# Nanobody designs against a DUF4283 domain-containing protein

A tryptophan followed by two prolines marks a loop of the target, a DUF4283 domain-containing protein from Pentapetalae. The site also takes in a lysine-rich stretch and a strand bordered by hydrophobic residues. All structures and outcomes here are computed, so they are plausible but untested by experiment.

Target sequence: MAEKEGAIIKKDHQEGMQMAVSLLEEFGLPLGLLPLADIIEVGFVRSTGYMWILQKNKVEHNFKMISKLVSYGTEITGYVEKKRIKKLKGVKAKELMLWPPVSEISVVDPPTRKNSIQKPRRHHQNFSS

Starting nanobody: QVQLVESGGGLVQAGGSLRLSCAASGFTFSDYAMAWFRRAPGKEREFVAYIDWDGDDTEYTDSVKGRFTISRDHAKNTVSLQMNSLRPEDTAVYYCAKLSIIIGGRSSYWGQGTRVTVSA

Predicted structure:
């Protein structure tokens, strides 16, 4: 387990939220990815990518884009890198009446997404299925 | 790239035991939680068990608690399911799974499955 040594720490909701959003933006992750509840503390170790979030209450969030109900506990830890948070603790997703842990959340690189119905090469092109 | 290969299935009498194994490759095994699911003939897939990436957190569906044990071996990149006191209702194809959230892509990966048949 990586130590918290050398971390930047924010100990209130407003600054914690600001740092969490800034980290998501920096690493190319969706802004709604992490809980935005009553944050007690957020920490980040830039040299390792280690991150933790302490919040007052468990938060459940329905990710409509992936049809997943996700639970964020009062303590969340993980390692942040470009388009990925890995080795997560404190995050679970509802699956077949149980809540297995989520160890990684990632985003597919933009070129792969152009295979969907909404993203061919240009907006003016006629789409084919 | 992700490959999950289940083995250890077979025919067994009620009350017997089997140990299933899942060989994982194509990803950094120690970074991910792993799970077992099963599908009985004519039924929907059912969650059986999971184990967190470091092995600290495990959970089982109620019908197998006390009888099944999930474990992982990071040296061998394997997930195992020890199944004791088997019952006819445990008859199913058992699948090893890598669960993750991948936005814009495929999130779940499954093996081909291994068949377990429990005779009365």
């Amino acid at each position: 387990m990586a130590e918290k040594e050398g971390a930047i720490i924010k100990k209130d909701h407003q600054e914690g939220m600001q740092m969490a959003v800034s980290l998501l933006e920096e690493f190319g992750l969706p802004l709604g990815l992490l809980p935005l509840a009553d944050i007690i503390e957020v920490g980040f170790v830039r040299s390792t990518g280690y991150m933790w979030i302490l919040q007052k209450n468990k938060v459940e969030h329905n990710f409509k884009m992936i049809s997943k109900l996700v639970s964020y506990g009062t303590e969340i830890t993980g390692y942040v890198e470009k388009k990925r948070i890995k080795k997560l603790k404190g995050v679970k997703a509802k699956e077949l009446m149980l809540w297995p842990p989520v160890s990684e959340i990632s985003v597919v690189d933009p070129p792969t997404r152009k295979n969907s119905i909404q993203k061919p090469r240009r907006h003016h092109q006629n789409f084919s299925s | 790239q992700v490959q999950l290969v289940e083995s250890g299935g077979g025919l067994v009498q009620a009350g017997g035991s089997l140990r299933l194994s899942c060989a994982a490759s194509g990803f950094t095994f120690s970074d991910y939680a792993m799970a077992w699911f099963r599908r009985a003939p004519g039924k929907e897939r059912e969650f059986v068990a999971y184990i967190d990436w470091d092995g600290d957190d495990t959970e089982y569906t109620d019908s197998v608690k006390g009888r099944f044990t999930i474990s992982r071996d990071h040296a061998k990149n394997t997930v195992s399911l020890q199944m004791n006191s088997l019952r006819p209702e445990d008859t199913a194809v058992y699948y090893c799974a890598k669960l993750s959230i991948i936005i814009g892509g495929r999130s779940s990966y499954w093996g081909q499955g291994t068949r377990v048949t429990v005779s009365a």

Numbering runs sequentially along each chain and follows no antibody scheme.

At the start, the nanobody's Y50 lies against the target's W99, P100 and P101, with framework residues F37 and F47 along the same loop. CDR2 aspartates pair with the target's K89 and K92. In CDR3, I101 and I103 form backbone hydrogen bonds with the target's E104, S106 and V108.

## Y50W/R106K

With Y50W/R106K, computed binding goes up sharply. In CDR2, W50 keeps the tyrosine's packing against the target's W99, P100 and P101 and also reaches L98. The tyrosine's hydrogen bond to the W99 backbone is lost, but the nanobody's E59 supplies one. Position 106 in CDR3 makes no lasting contact either way, so the larger ring is the likelier cause. Both substitutions carry forward.

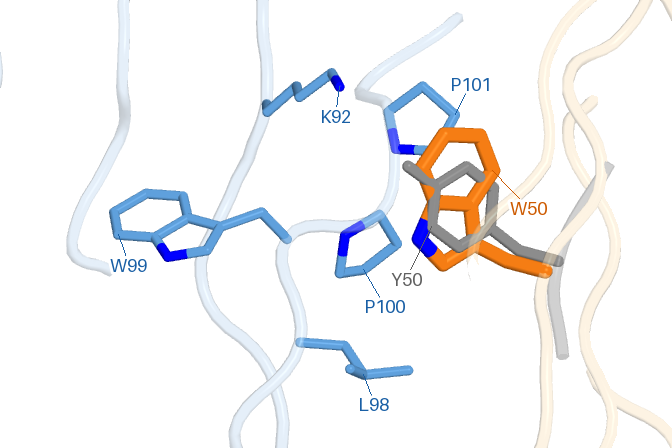
Y50W, with the old side chain in gray, the new in orange, and target residues including L98, W99 and P100 in blue. Each close-up shows one of several predicted models, with close polar atoms joined by dashes; only those that persist from model to model count as bonds in the text.

## D57L/G105S

D57L/G105S comes out far behind the best design so far in the prediction. Leucine cannot keep the CDR2 salt bridge to the target's K92, while S105 in CDR3 only grazes the target's I66 and V108. The nanobody's A33, W50 and W53 also lose some packing. The missing charge pair may be the main cost.

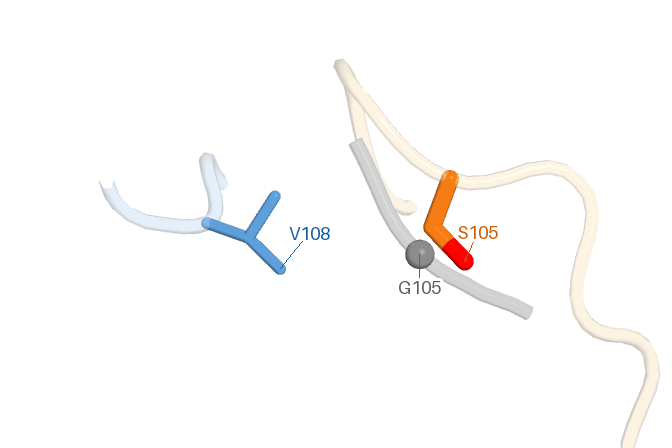
G105S beside the target's V108.

## Y32W/W50Q

The Y32W/W50Q design is a much poorer predicted binder. It cannot be placed reliably on the target, so its contacts are unknown. It replaces both the CDR1 tyrosine that hydrogen-bonds to the target's E104 and the ring covering the proline loop, and either loss could matter.

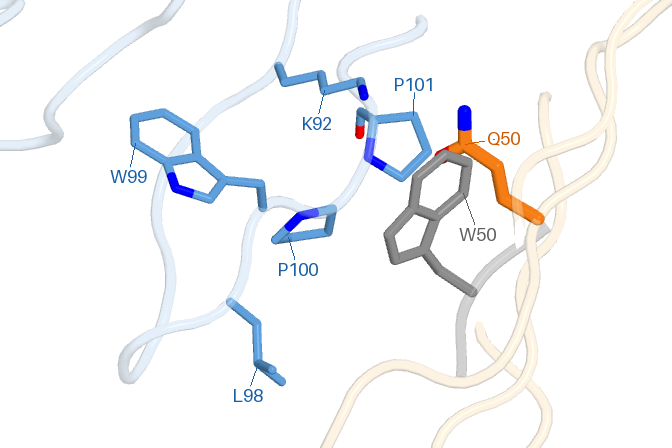
W50Q with the target's L98, W99, P100 and P101.

## W50V/D52M

Computed binding drops steeply with W50V/D52M, and no dependable arrangement of the complex emerges. Valine is probably too short to span the loop as W50 does. Methionine lacks the charge that pairs D52, also in CDR2, with the target's K89.

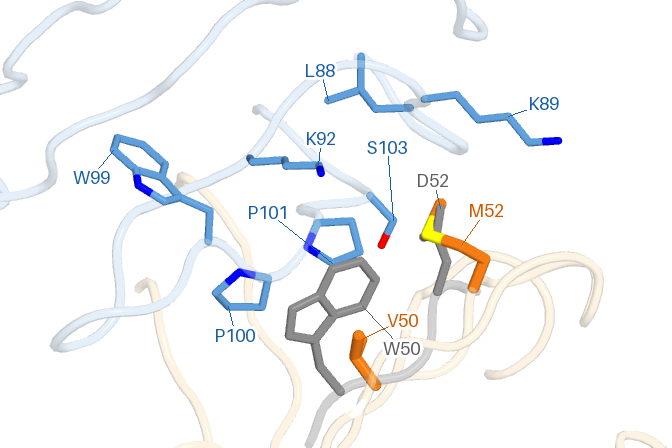
W50V/D52M near the target's K89, W99, P100 and P101.

## Y109L

Y109L is predicted to bind better. Neither residue at this CDR3 position holds a contact with the target, although the nanobody's Y32 gains a hydrogen bond to the target's R84. The effect may be indirect, since local contacts do not explain it. L109 joins W50 and K106 in the best design so far.

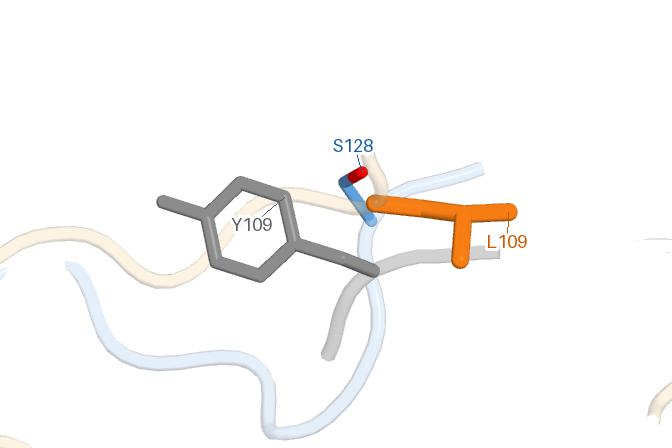
Y109L and the target's S128.

## D57Y/I101A

The prediction puts D57Y/I101A far behind, and leaves its position on the target uncertain. Tyrosine removes the charge that pairs with the target's K92. Alanine removes most of a CDR3 side chain that nestles among the target's I66, V102 and I105. The two effects cannot be separated.

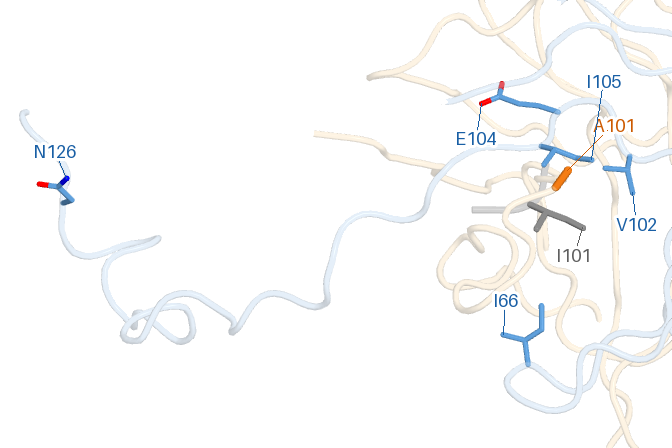
I101A among the target's I66, V102, E104 and I105.

## D31A/D54N

D31A/D54N is predicted to bind much worse. D31 in CDR1, by now paired with the target's R84, becomes an alanine that merely brushes the target's S103, and the nanobody's Y32 also lets go of R84. In CDR2, N54 holds the target's K89 by a hydrogen bond in place of a salt bridge. Losing two negative charges beside this basic stretch plausibly hurts.

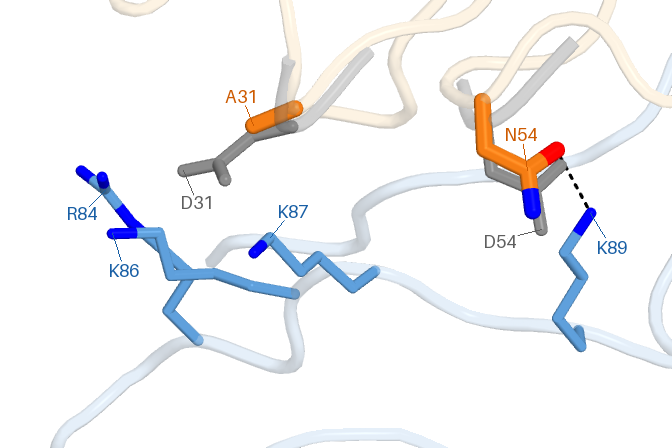
D31A/D54N with the target's R84, K86, K87 and K89.

## W50Y/I103F

W50Y/I103F makes a far poorer predicted binder. The restored tyrosine touches only the target's P101. F103 keeps its CDR3 backbone hydrogen bonds but trades the target's P30 and M65 for L33, F63, I66 and I105. Reduced loop coverage may outweigh this new packing, or the phenyl ring may itself fit poorly.

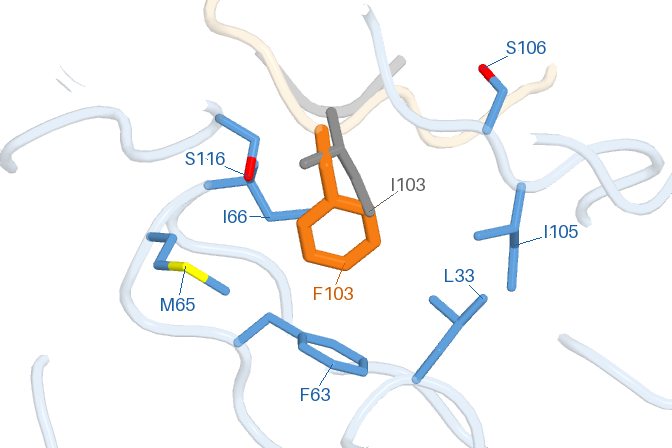
I103F with the target's L33, F63, M65, I66 and I105.

## W50Y/W53S

With W50Y/W53S, computed binding goes down a long way, and the modelled complex is too uncertain to read. In the best design so far, W53 of CDR2 rests against the target's K87, K89 and S103 and hydrogen-bonds to the L88 backbone. Shrinking both tryptophans probably gives up too much packing surface.

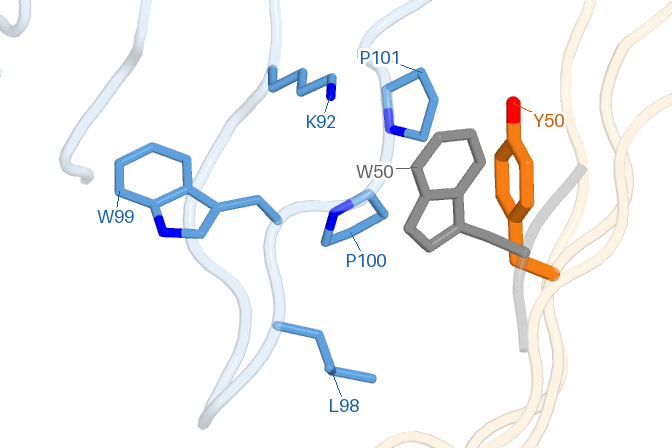
W50Y beside the target's W99, P100 and P101.

## S100K

S100K comes out behind in the prediction. Where the CDR3 serine hardly reaches the target's E104, lysine lies against it and forms a salt bridge. However, the nanobody shifts: its D31 and Y32 both leave the target's R84, and D31 pairs with K86 instead. The rearrangement appears to cost more than the new charge pair returns.

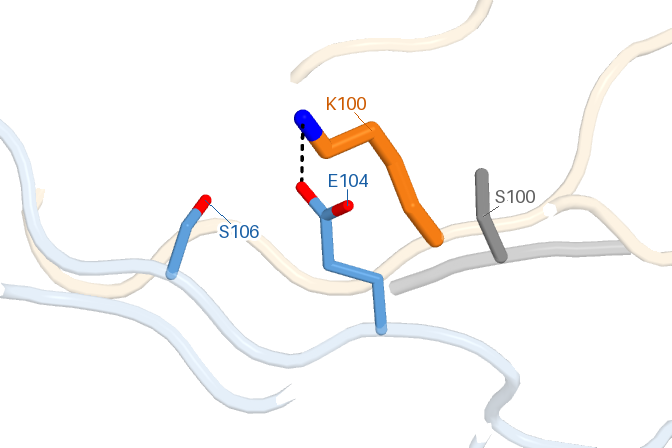
S100K with the target's E104 and S106.

## D31S/W53S

D31S/W53S is a much poorer predicted binder. S31 loses the salt bridge to the target's R84 and only skims K87, while S53 keeps none of the tryptophan's contacts. The nanobody moves, and its A33, D52 and I101 lose interactions too. Serine seems too small to replace a ring lying along lysine side chains.

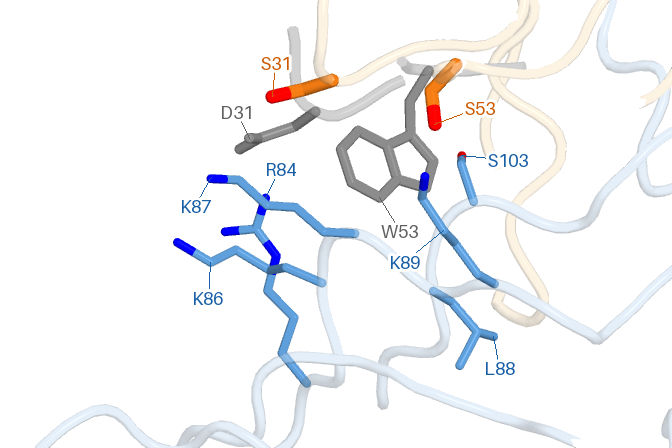
D31S/W53S near the target's R84, K87, K89 and S103.

## D31E/G105V

Computed binding goes down with D31E/G105V. The longer glutamate leaves the target's R84 to pair with K86 and lie along K87, and V105 settles against the target's V108, which glycine scarcely meets. The nanobody shifts and its I101 loses the target's I105, which may offset the added packing.

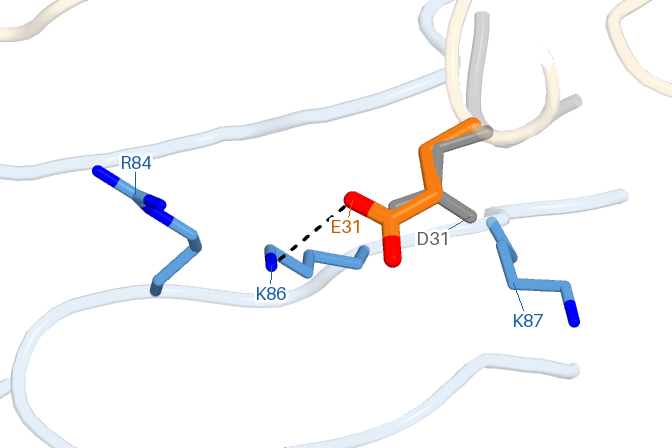
D31E beside the target's R84, K86 and K87.

## Y32S/S108G

Y32S/S108G comes out about level in the prediction. Y32's hydrogen bond to the target's R84 and its packing against E104 give way to a serine hydrogen bond with E104. The nanobody's K98 gains a salt bridge to that glutamate, perhaps compensating. Position 108 in CDR3 has no stable contact in either form. Neither substitution is kept.

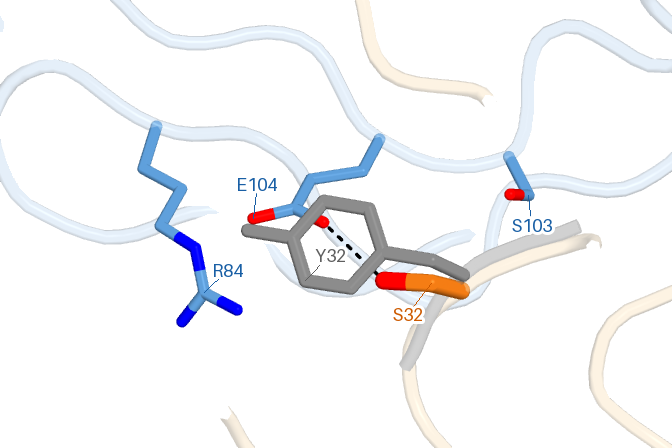
Y32S with the target's R84, S103 and E104.

## D31W/S108N

D31W/S108N comes out ahead in the prediction. W31 gives up the salt bridge to the target's R84, lies against K86 and K87, and makes a backbone hydrogen bond to S103. N108 only grazes the target's E95, so the gain more likely comes from the ring meeting the lysines' hydrocarbon stems. Both substitutions carry forward.

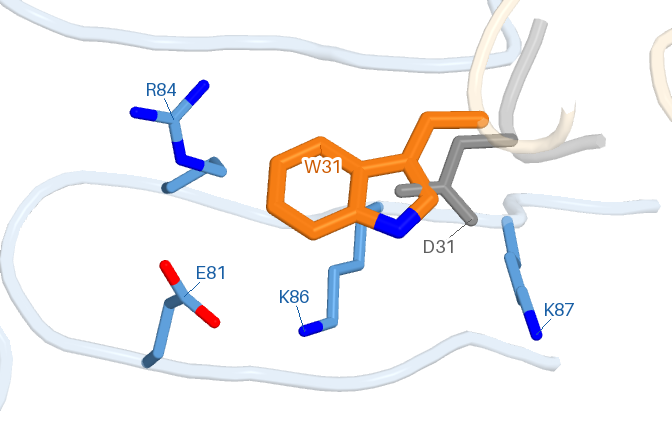
D31W among the target's E81, R84, K86 and K87.

## W31D/W50Y

W31D/W50Y, which restores two starting residues, is predicted to bind far worse. D31 pairs with the target's R84 again but loses the lysine packing, and Y50 covers the target's P100 and P101 without L98 or W99. The nanobody's F47 and E59 also lose loop interactions. This fits a preference for both tryptophans without isolating either.

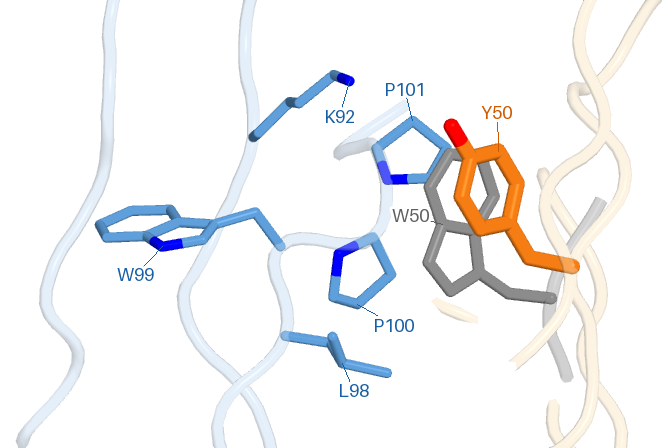
W50Y with the target's L98, W99, P100 and P101.

## I103V

I103V leaves computed binding about unchanged. Valine no longer reaches the target's P30 but keeps the packing against M65 and V107 and the backbone hydrogen bonds to S106 and V108. The P30 contact therefore seems dispensable. I103 is retained.

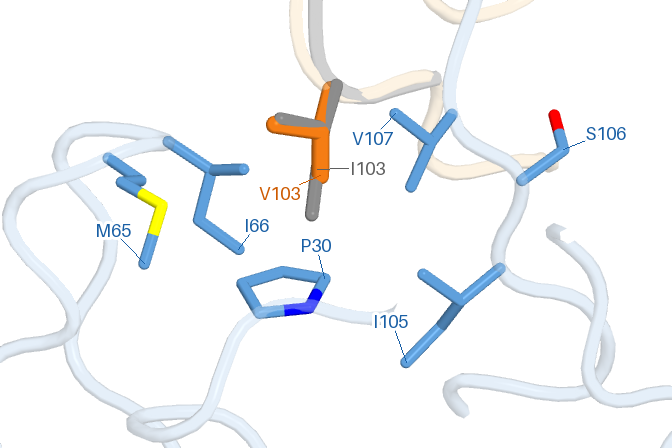
I103V near the target's P30, M65, S106 and V107.

## The final design: D31W/Y50W/R106K/S108N/Y109L

The best design overall carries D31W/Y50W/R106K/S108N/Y109L. It is a far better predicted binder than the start, and its interface is modelled with confidence.

Final sequence: QVQLVESGGGLVQAGGSLRLSCAASGFTFSWYAMAWFRRAPGKEREFVAWIDWDGDDTEYTDSVKGRFTISRDHAKNTVSLQMNSLRPEDTAVYYCAKLSIIIGGKSNLWGQGTRVTVSA

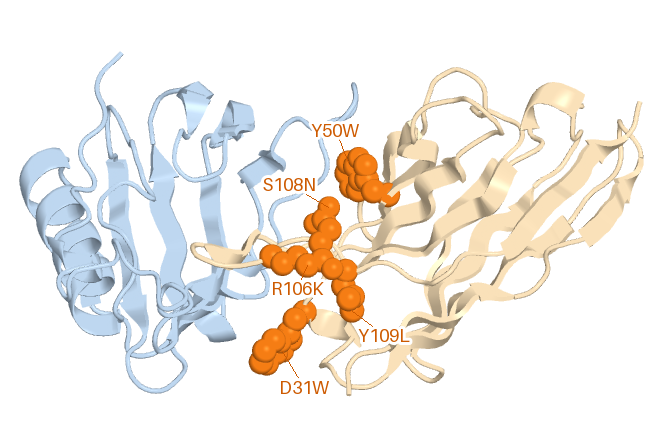
The final complex, with the target in pale blue, the nanobody in pale orange and side chains that differ from the start as orange spheres.

## What the target wants from a binder

The predictions favor broad aromatic side chains at three nanobody positions: W50 across the target's L98 to P101, W53 against its K87 and K89, and W31 against its K86 and K87. They also favor CDR2 aspartates, with D52, D54 and D56 around the target's K89 and D57 at its K92. These preferences are inferred from contacts and paired substitutions, so each position's share is uncertain.

In CDR3, the predictions favor aliphatic side chains at 101 and 103, where the backbone pairs with the target's strand; valine does about as well as isoleucine at 103. Framework residues F37 and F47 add loop packing but are never varied.

Designs that shrink W50, W53 or I101, or neutralize a CDR2 aspartate, all fall far behind in the prediction. Added contacts that shift the nanobody, as with S100K and D31E/G105V, are disfavored too.